The target is a DUF2383 domain-containing protein from Salinimicrobium, and the sequence used here may be just one domain of it. The site is a helical surface that mixes hydrophobic side chains with charged ones.

Target sequence: MNSHNLKTKQLQLLIEDNFLVAKHCRKTMETIAEVSLRYYFQKLAAKRSQFAMELGTQLNALGGKNPYVPTSTFEKRWSDISEENKLKNVRKSLKLYKQSTRNYKRALSYINDGCCREILIRHKAHFARTVPELKALKNLIKEKQEKAKGQGSHAEIE

The binder is a nanobody (VHH) of 123 residues, with three binding loops, CDR1 to CDR3. Both chains are numbered sequentially, without an antibody numbering scheme.

Starting binder: QVQLQESGGGLVQPGGSLRLSCAASGDVFEIVVSGWYRQAPGHQRELVAVKFAADTTFYTESVKGRFTISRDNARKMVYLQMNSLKPEDTAVYYCNAVFLRSGGDDYKNFDYWGQGTQVTVSS

Predicted complex (target, then binder):
Amino acid sequence: MNSHNLKTKQLQLLIEDNFLVAKHCRKTMETIAEVSLRYYFQKLAAKRSQFAMELGTQLNALGGKNPYVPTSTFEKRWSDISEENKLKNVRKSLKLYKQSTRNYKRALSYINDGCCREILIRHKAHFARTVPELKALKNLIKEKQEKAKGQGSHAEIE
Amino acid sequence: QVQLQESGGGLVQPGGSLRLSCAASGDVFEIVVSGWYRQAPGHQRELVAVKFAADTTFYTESVKGRFTISRDNARKMVYLQMNSLKPEDTAVYYCNAVFLRSGGDDYKNFDYWGQGTQVTVSS
């Protein structure tokens, strides 16, 4: 496979990744009642959609075809507003961000032109800032869920 | 290497206020997450407050409206203003910060903790 085909294939995979994570972030937002946390995931979804569009522009300039991303495909699990679904969806968001980091690292081994490379590095900076934030949110939500279970079971003597 | 050092703890009466400070020293890079945790005797360490790079903050429910996290990026300081203190706030308070280091095409996160400062709210 020549370097042009490898590069365009990597861009296609990253575009798909960004759209799928954006969709998941919107779903995560929909399971959340707290306004500030909903807004946080809304911004993540918008950022990942923007990344997909930026890569699409690069792919089009290379004569590649944008990947088909089915707009009707939707994960139905964990869709109701609840503390349990909120935690599950935040955990998955963290996993997907870590996967995106790995996918971009792989793509950079095939993409060495300055403009595409700089775009990928800028996207990786967003992942590096967001992963610690998602870890902190996961811990906060997990602690709240554990305290709620304790209130339903026992007097807290500590 | 980076070091975090808390200060401002002490003994206070219920209803009182304290301001905790956390100073970062050494080869300090970009801070992406700052936080305060606490641990009371016989309890696991819990998150109290967290501040993201984009000025987004989150608090555990028991401190909302009473505690405020802030950061002075120029001085590499993280603060926790604690108002309306209650006996249940008694704990060792730990500063936590996650730093971002860039190197070539990669980014690495480094998670650091302070040694803790005691806060005691006497009944």

All structures and changes in binding described here come from computation, and none has been measured. At each step, a script makes substitutions in the baseline, the best binder so far, and the variant is compared with it. The starting design is the first baseline.

What happens when the binder's Phe52 goes to Met, Thr57 to Gly and Val98 to Asn?

Prediction: The variant scores below the baseline. In CDR2, Phe52 lies against the target's Tyr40, Glu133, Ala136 and Leu137, and Met keeps all but Ala136. A flexible chain may fill this patch less well than a flat ring. Asn98 still meets the target's Pro132, and position 57 has no lasting contact before or after.

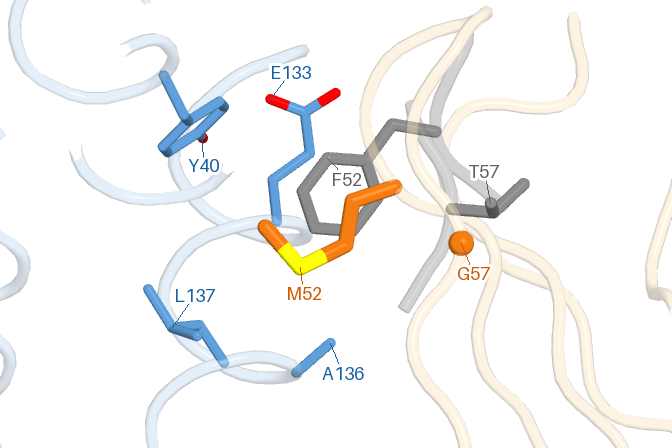
Phe52 to Met and Thr57 to Gly with target Tyr40, Glu133, Ala136 and Leu137; old side chains are gray, new ones orange and target residues blue. Throughout, dashed lines are the polar contacts of just the one model drawn; some don't hold up in repeat predictions, and the text doesn't count them.

How does CDR3 respond to Leu100 to His, Asp105 to Gly and Tyr107 to Ala?

Prediction: Binding is expected to be far weaker. Asp105 forms a salt bridge with the target's Arg117, rests on Ile121 and makes a backbone hydrogen bond to Lys124, all of which Gly gives up. Tyr107 covers target Ile121, Lys124, Ala125 and Ala128, whereas Ala only grazes Ala128. His100 keeps target Arg129 but loses Ala128. Together, the substitutions strip much of the loop's contact surface.

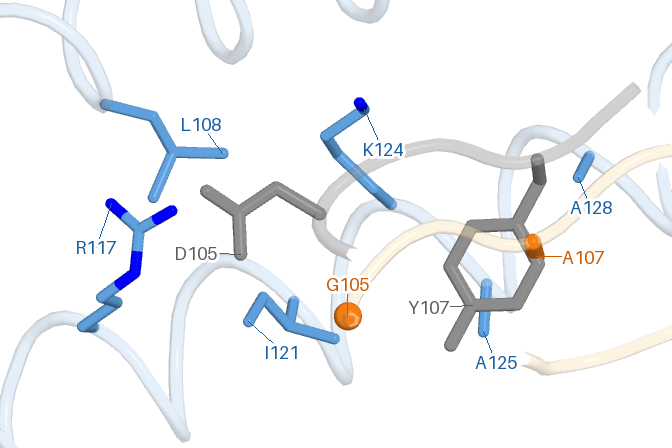
Tyr107 to Ala and Asp105 to Gly with target Arg117, Ile121, Lys124, Ala125 and Ala128.

What follows from Phe58 to Trp, Tyr59 to Ser and Asp105 to Asn?

Prediction: This design scores below the baseline. Phe58 in CDR2 sits among the target's Leu37, Leu137 and Leu140, but the bulkier Trp reaches only Leu140. Asn105 has no stable contact, and position 59 has none in either form. The binder shifts, and its Phe52 trades target Tyr40 for Leu37. Both a poorer ring fit and the missing salt bridge could contribute.

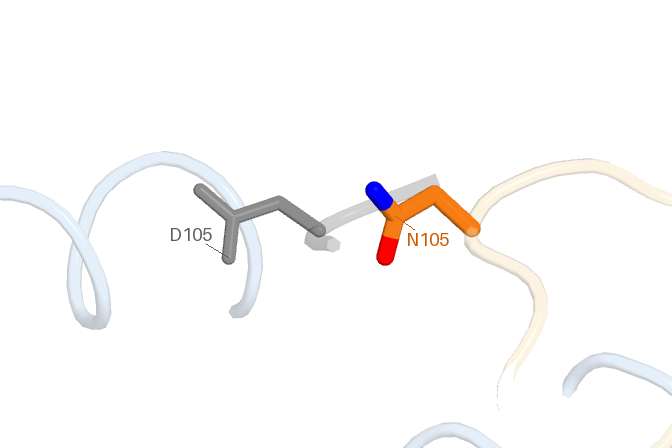
Asp105 to Asn, with the old binder laid onto the new pose and no target residue close enough to draw.

What is the effect of Val33 to Asp, Val98 to Thr and Tyr107 to Arg?

Prediction: Computed binding is much weaker, and the variant cannot be placed reliably on the target. In the baseline, Val33 of CDR1 touches target Pro132 and Glu133, and Val98 also rests on Pro132. Asp33 might be repelled by Glu133, while Arg107 would replace a ring with a positive charge beside target Lys124.

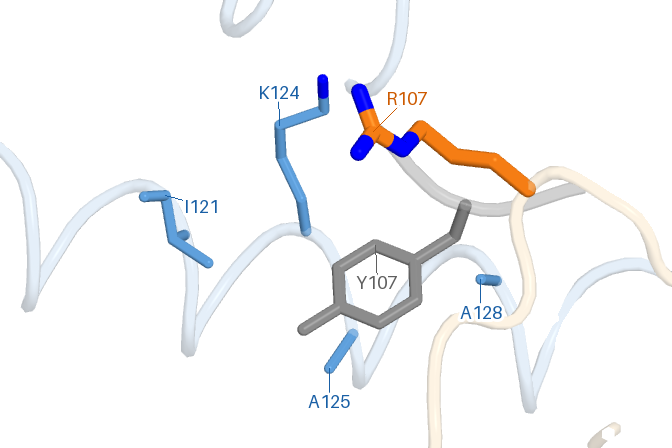
Tyr107 to Arg laid onto the earlier pose, with target Ile121, Lys124, Ala125 and Ala128.

How does the binder fare with Phe52 to Tyr, Phe58 to Ile and Asn109 to Phe?

Prediction: It scores far below the baseline, with no dependable pose. Tyr adds a hydroxyl near the target's Leu137, Ile removes the ring from the leucine patch, and Phe adds bulk where CDR3 meets target Pro132. The new side chains are largely hydrophobic, so shape may matter as well as polarity.

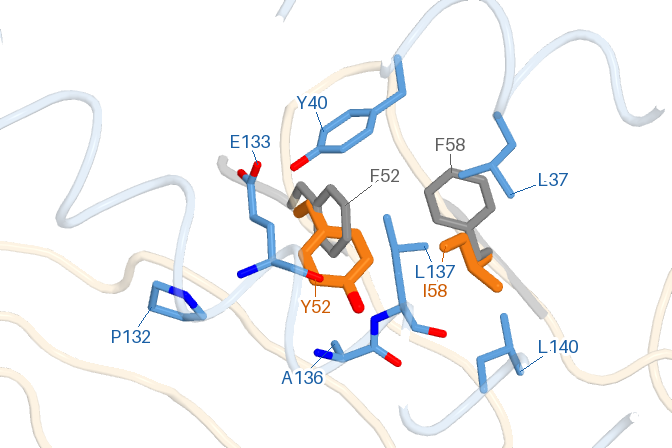
Phe52 to Tyr and Phe58 to Ile laid onto the earlier pose, with target Leu37, Tyr40, Leu137 and Leu140.

What comes of Asp105 to Glu, Asp106 to Gly and Tyr107 to Leu?

Prediction: Modelled binding is weaker. Glu105 keeps the negative charge yet only brushes the target's Arg117 and nearby residues. Gly106 loses the salt bridge that Asp made with target Lys124, and Leu107 makes glancing contacts where the ring lay firmly. The pose shifts too. Keeping the charge at 105 is apparently not enough when its neighbours also change.

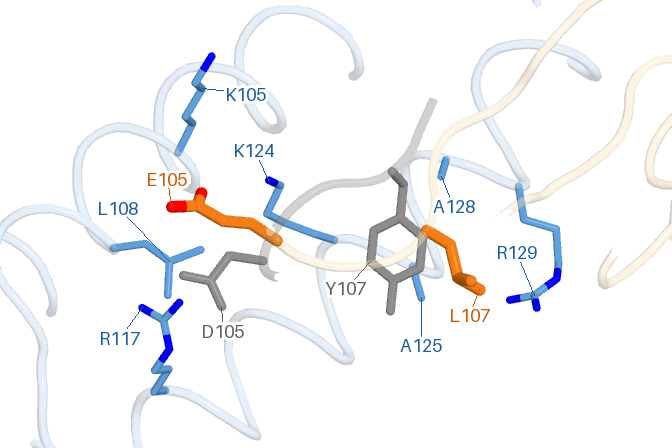
Asp105 to Glu and Tyr107 to Leu with target Arg117, Lys124, Ala125, Ala128 and Arg129.

Where do Tyr59 to Asn, Leu100 to Glu and Asp105 to Asn leave the design?

Prediction: The score falls below the baseline's. Glu100 gains a salt bridge with the target's Arg129 but loses the packing on Ala128. This time Asn105 stays engaged, touching target Leu108 and hydrogen bonding to Arg117 and, through the backbone, Lys124, though it cannot form a salt bridge. Position 59 remains out of steady contact. The new ion pair seems not to repay the losses.

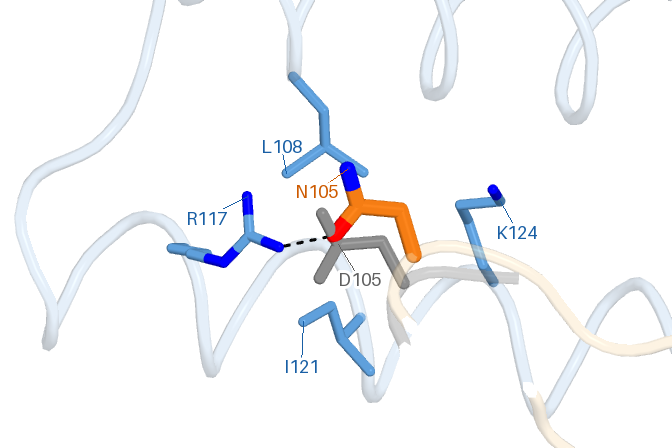
Asp105 to Asn with target Leu108, Arg117, Ile121 and Lys124.

What happens with Thr56 to Arg, Ser102 to Arg and Tyr107 to Phe?

Prediction: The variant scores above the baseline and replaces it, so all three substitutions carry forward. In CDR2, Thr56 only skimmed the target's Lys43, while the longer Arg lies against Tyr40. Arg102 in CDR3 now just reaches target Ile121. Phe107 keeps the packing that Tyr had, suggesting that the hydroxyl is dispensable. The binder's Phe58 loses target Leu140. The gain cannot be assigned to any one substitution.

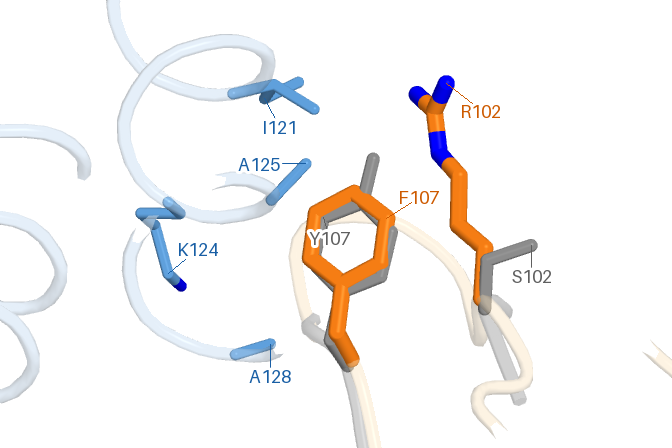
Tyr107 to Phe and Ser102 to Arg with target Ile121, Lys124, Ala125 and Ala128.

How do Val33 to Ile, Phe52 to Val and Phe58 to Tyr affect the fit?

Prediction: Binding is computed to be far weaker. The binder adopts a different pose in which none of these positions holds steady contact. Phe52 had covered the target's Tyr40 and Leu137, and Phe58 had met Ser36, Leu37 and Leu137. Val may be too small for the first patch, and Tyr's hydroxyl may suit the second poorly.

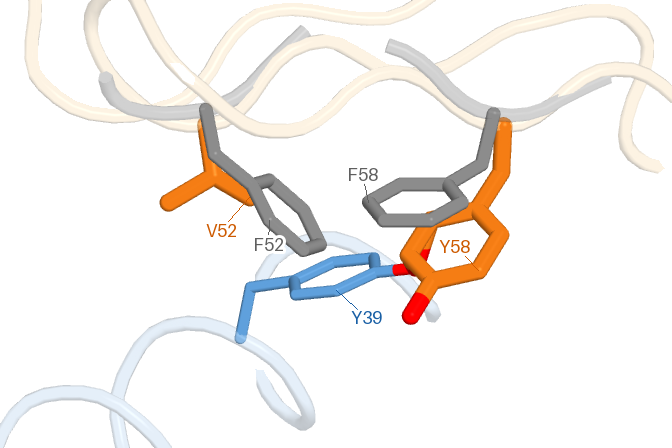
Phe58 to Tyr and Phe52 to Val, with the old binder laid onto the new pose and target Tyr39 drawn.

What do Arg56 to Thr, Val98 to Gln and Asn109 to Thr do?

Prediction: The score is about level, and the baseline stays. Thr56 only brushes the target's Tyr40, as Gln98 does Pro132. Thr109 still rests on Pro132 but lacks the hydrogen bond that Asn makes to the backbone of target Ala128. In a shifted pose, the binder's Phe58 regains target Leu140 and loses Ser36. Since Thr56 returns at no clear net cost, Arg may not be essential there.

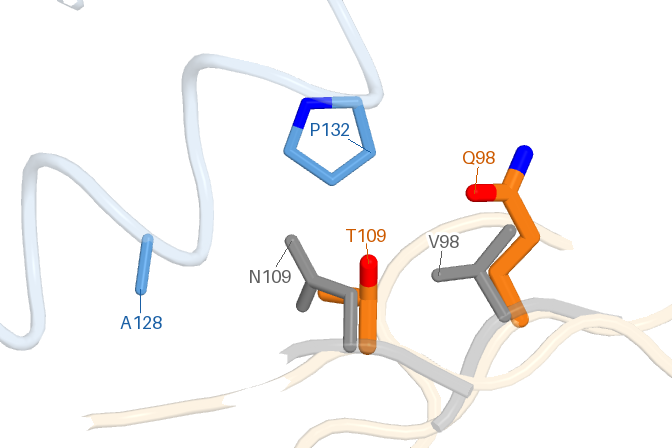
Asn109 to Thr and Val98 to Gln with target Ala128 and Pro132.

What results from Phe52 to Val, Leu100 to Phe and Asp106 to Tyr?

Prediction: The design scores far below the baseline, and its position on the target is uncertain. Val again removes the ring beside target Tyr40, Phe100 adds bulk at Ala128 and Arg129, and Tyr106 has no charge to pair with Lys124. The new rings in CDR3 do not appear to compensate.

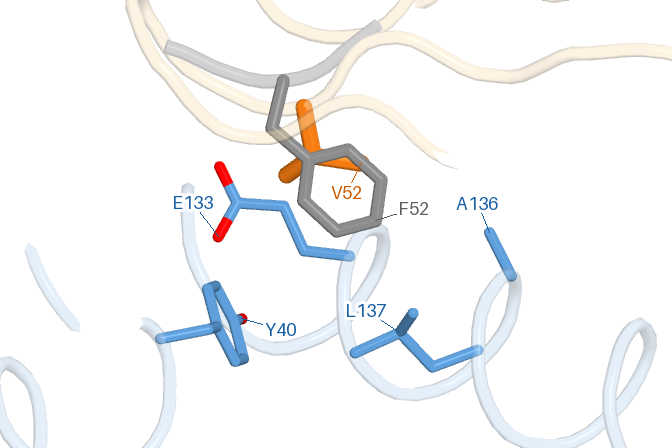
Phe52 to Val laid onto the earlier pose, with target Tyr40, Glu133, Ala136 and Leu137.

What about Ile31 to Leu, Asp55 to Gly and Phe99 to Tyr?

Prediction: Binding is expected to be stronger, and this variant becomes the baseline. The positions lie in CDR1, CDR2 and CDR3 respectively, and none steadily touches the target before or after. Elsewhere, the binder's Val32 gains target Pro132, while framework Leu47 gains Ala136 and loses a backbone hydrogen bond to Glu143. The loops may settle differently, but the contacts offer no clear explanation.

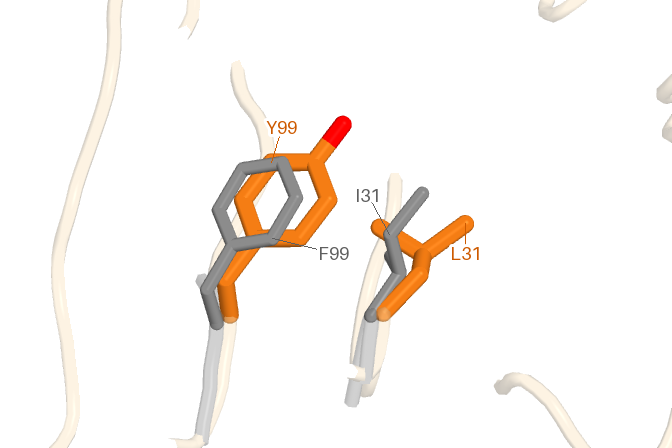
Ile31 to Leu and Phe99 to Tyr, with no target residue close enough to draw.

How does CDR2 take Phe52 to Ser, Phe58 to Tyr and Tyr59 to Leu?

Prediction: Modelled binding is much weaker, and no trustworthy pose emerges. Small, polar Ser is unlikely to cover the target's Tyr40 and Leu137 as Phe does, and Tyr58 again brings a hydroxyl toward Leu37. Tyr59 only grazed target Leu140, so the other two substitutions are the likelier causes.

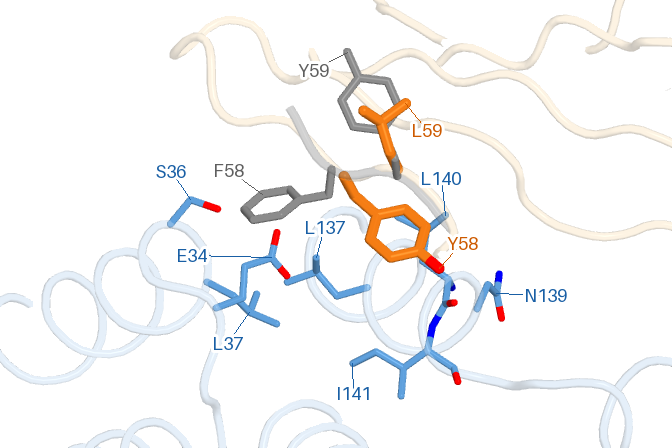
Phe58 to Tyr and Tyr59 to Leu laid onto the earlier pose, with target Ser36, Leu37, Leu137 and Leu140.

What is the result of Glu30 to Gln, Phe52 to His and Asn109 to Asp?

Prediction: The variant scores far below the baseline and has no reliable placement. Gln30 in CDR1 lacks the charge for Glu's salt bridge with the target's Arg129. His52 keeps a ring, but a smaller, more polar one. Asp109 lacks the amide that probably donates the hydrogen bond to target Ala128. Any of these could contribute.

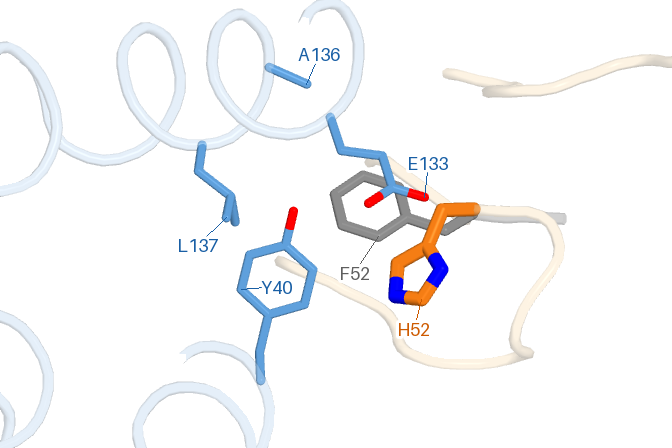
Phe52 to His laid onto the earlier pose, with target Tyr40, Glu133, Ala136 and Leu137.

What changes with Val50 to Asn, Asp105 to Arg and Asp106 to Asn?

Prediction: Computed binding is far weaker, and the pose is unresolved. The two aspartates paired with the target's Arg117 and Lys124. Now one charge is reversed and the other removed, plausibly turning attraction into repulsion. Asn50 also puts a polar group where Val lightly touched target Ala136 and Leu140.

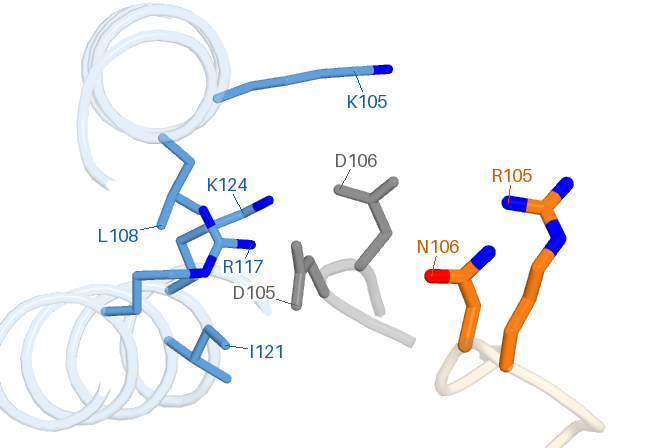
Asp105 to Arg and Asp106 to Asn laid onto the earlier pose, with target Arg117, Ile121 and Lys124.

How does a variant with Arg56 to Leu, Val98 to Lys and Asn109 to Val compare?

Prediction: Expected binding is about the same, so the baseline is kept. Arg56 lay on the target's Tyr39 and Tyr40, and Leu lies on Ser36 and Tyr40. Lys98 only skims target Pro132, while Val109 packs there without the hydrogen bond to Ala128. As the pose shifts, the binder's Ala53 gains a backbone hydrogen bond to target Glu133 and its Ala54 reaches Tyr40, perhaps offsetting contacts lost by binder Val32, Leu47 and Phe58.

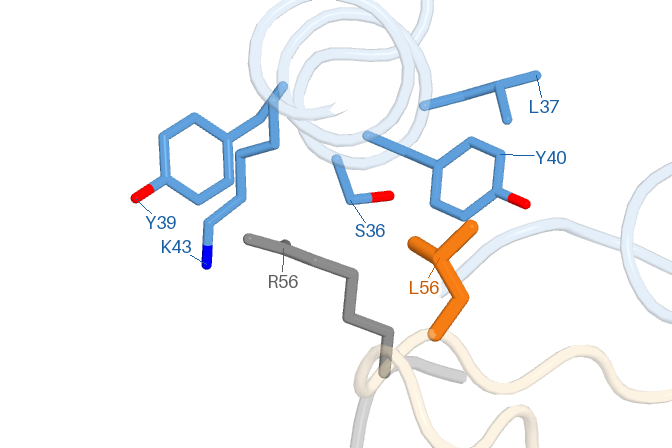
Arg56 to Leu with target Ser36, Tyr39 and Tyr40.

What happens when Val50 goes to Glu, Arg102 to Gly and Asp105 to Arg?

Prediction: The design scores far below the baseline and cannot be positioned with confidence. Arg105 would again face the like charge of the target's Arg117. Glu50 would bring a charge toward nonpolar target Ala136 and Leu140, and Gly102 removes a side chain that brushed Glu118 and Ile121. Both variants with Arg105 also alter Val50, so those effects cannot be separated.

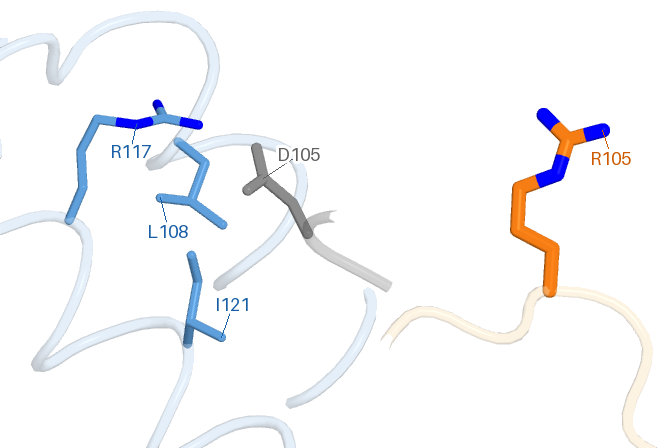
Asp105 to Arg laid onto the earlier pose, with target Leu108, Arg117 and Ile121.

The best design overall carries Ile31 to Leu, Asp55 to Gly, Thr56 to Arg, Phe99 to Tyr, Ser102 to Arg and Tyr107 to Phe. It scores above the start, and its interface is predicted with confidence.

Final binder: QVQLQESGGGLVQPGGSLRLSCAASGDVFELVVSGWYRQAPGHQRELVAVKFAAGRTFYTESVKGRFTISRDNARKMVYLQMNSLKPEDTAVYYCNAVYLRRGGDDFKNFDYWGQGTQVTVSS

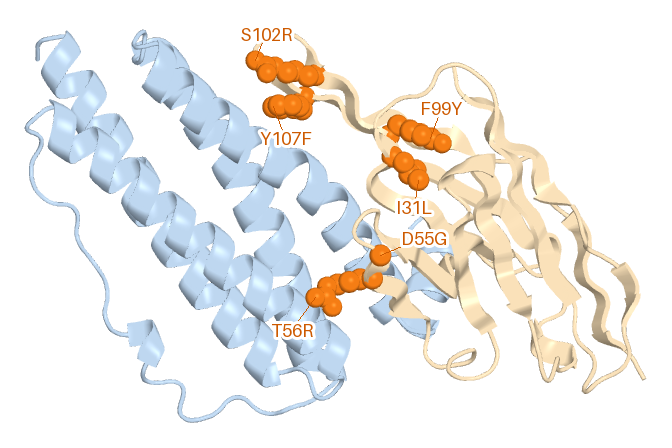
The final complex, with the target pale blue, the binder pale orange and side chains that differ from the start as orange spheres.

The predictions favor a binder that covers this target's hydrophobic patches with rings and meets its basic residues with acids, though substitutions always came in groups, so single positions are judged by inference. Keep binder Phe52 against target Tyr40 and Leu137, and binder Phe58 against Leu37 and Leu137. Position 107 suits Phe or Tyr, lying across target Ile121, Ala125 and Ala128. Pair the binder's Asp105, Asp106 and Glu30 with the target's Arg117, Lys124 and Arg129 respectively, and retain Val33 and Leu100 for nonpolar packing.

Binder positions 56, 98 and 109 look more tolerant, although some variants altering 98 or 109 score lower, and loop residues away from the interface are worth varying. Avoid replacing Phe52 or Phe58, even with another aromatic, removing the ring at 107, removing or reversing the charge at 105, or making Val50 polar. Every variant with one of those changes has weaker predicted binding.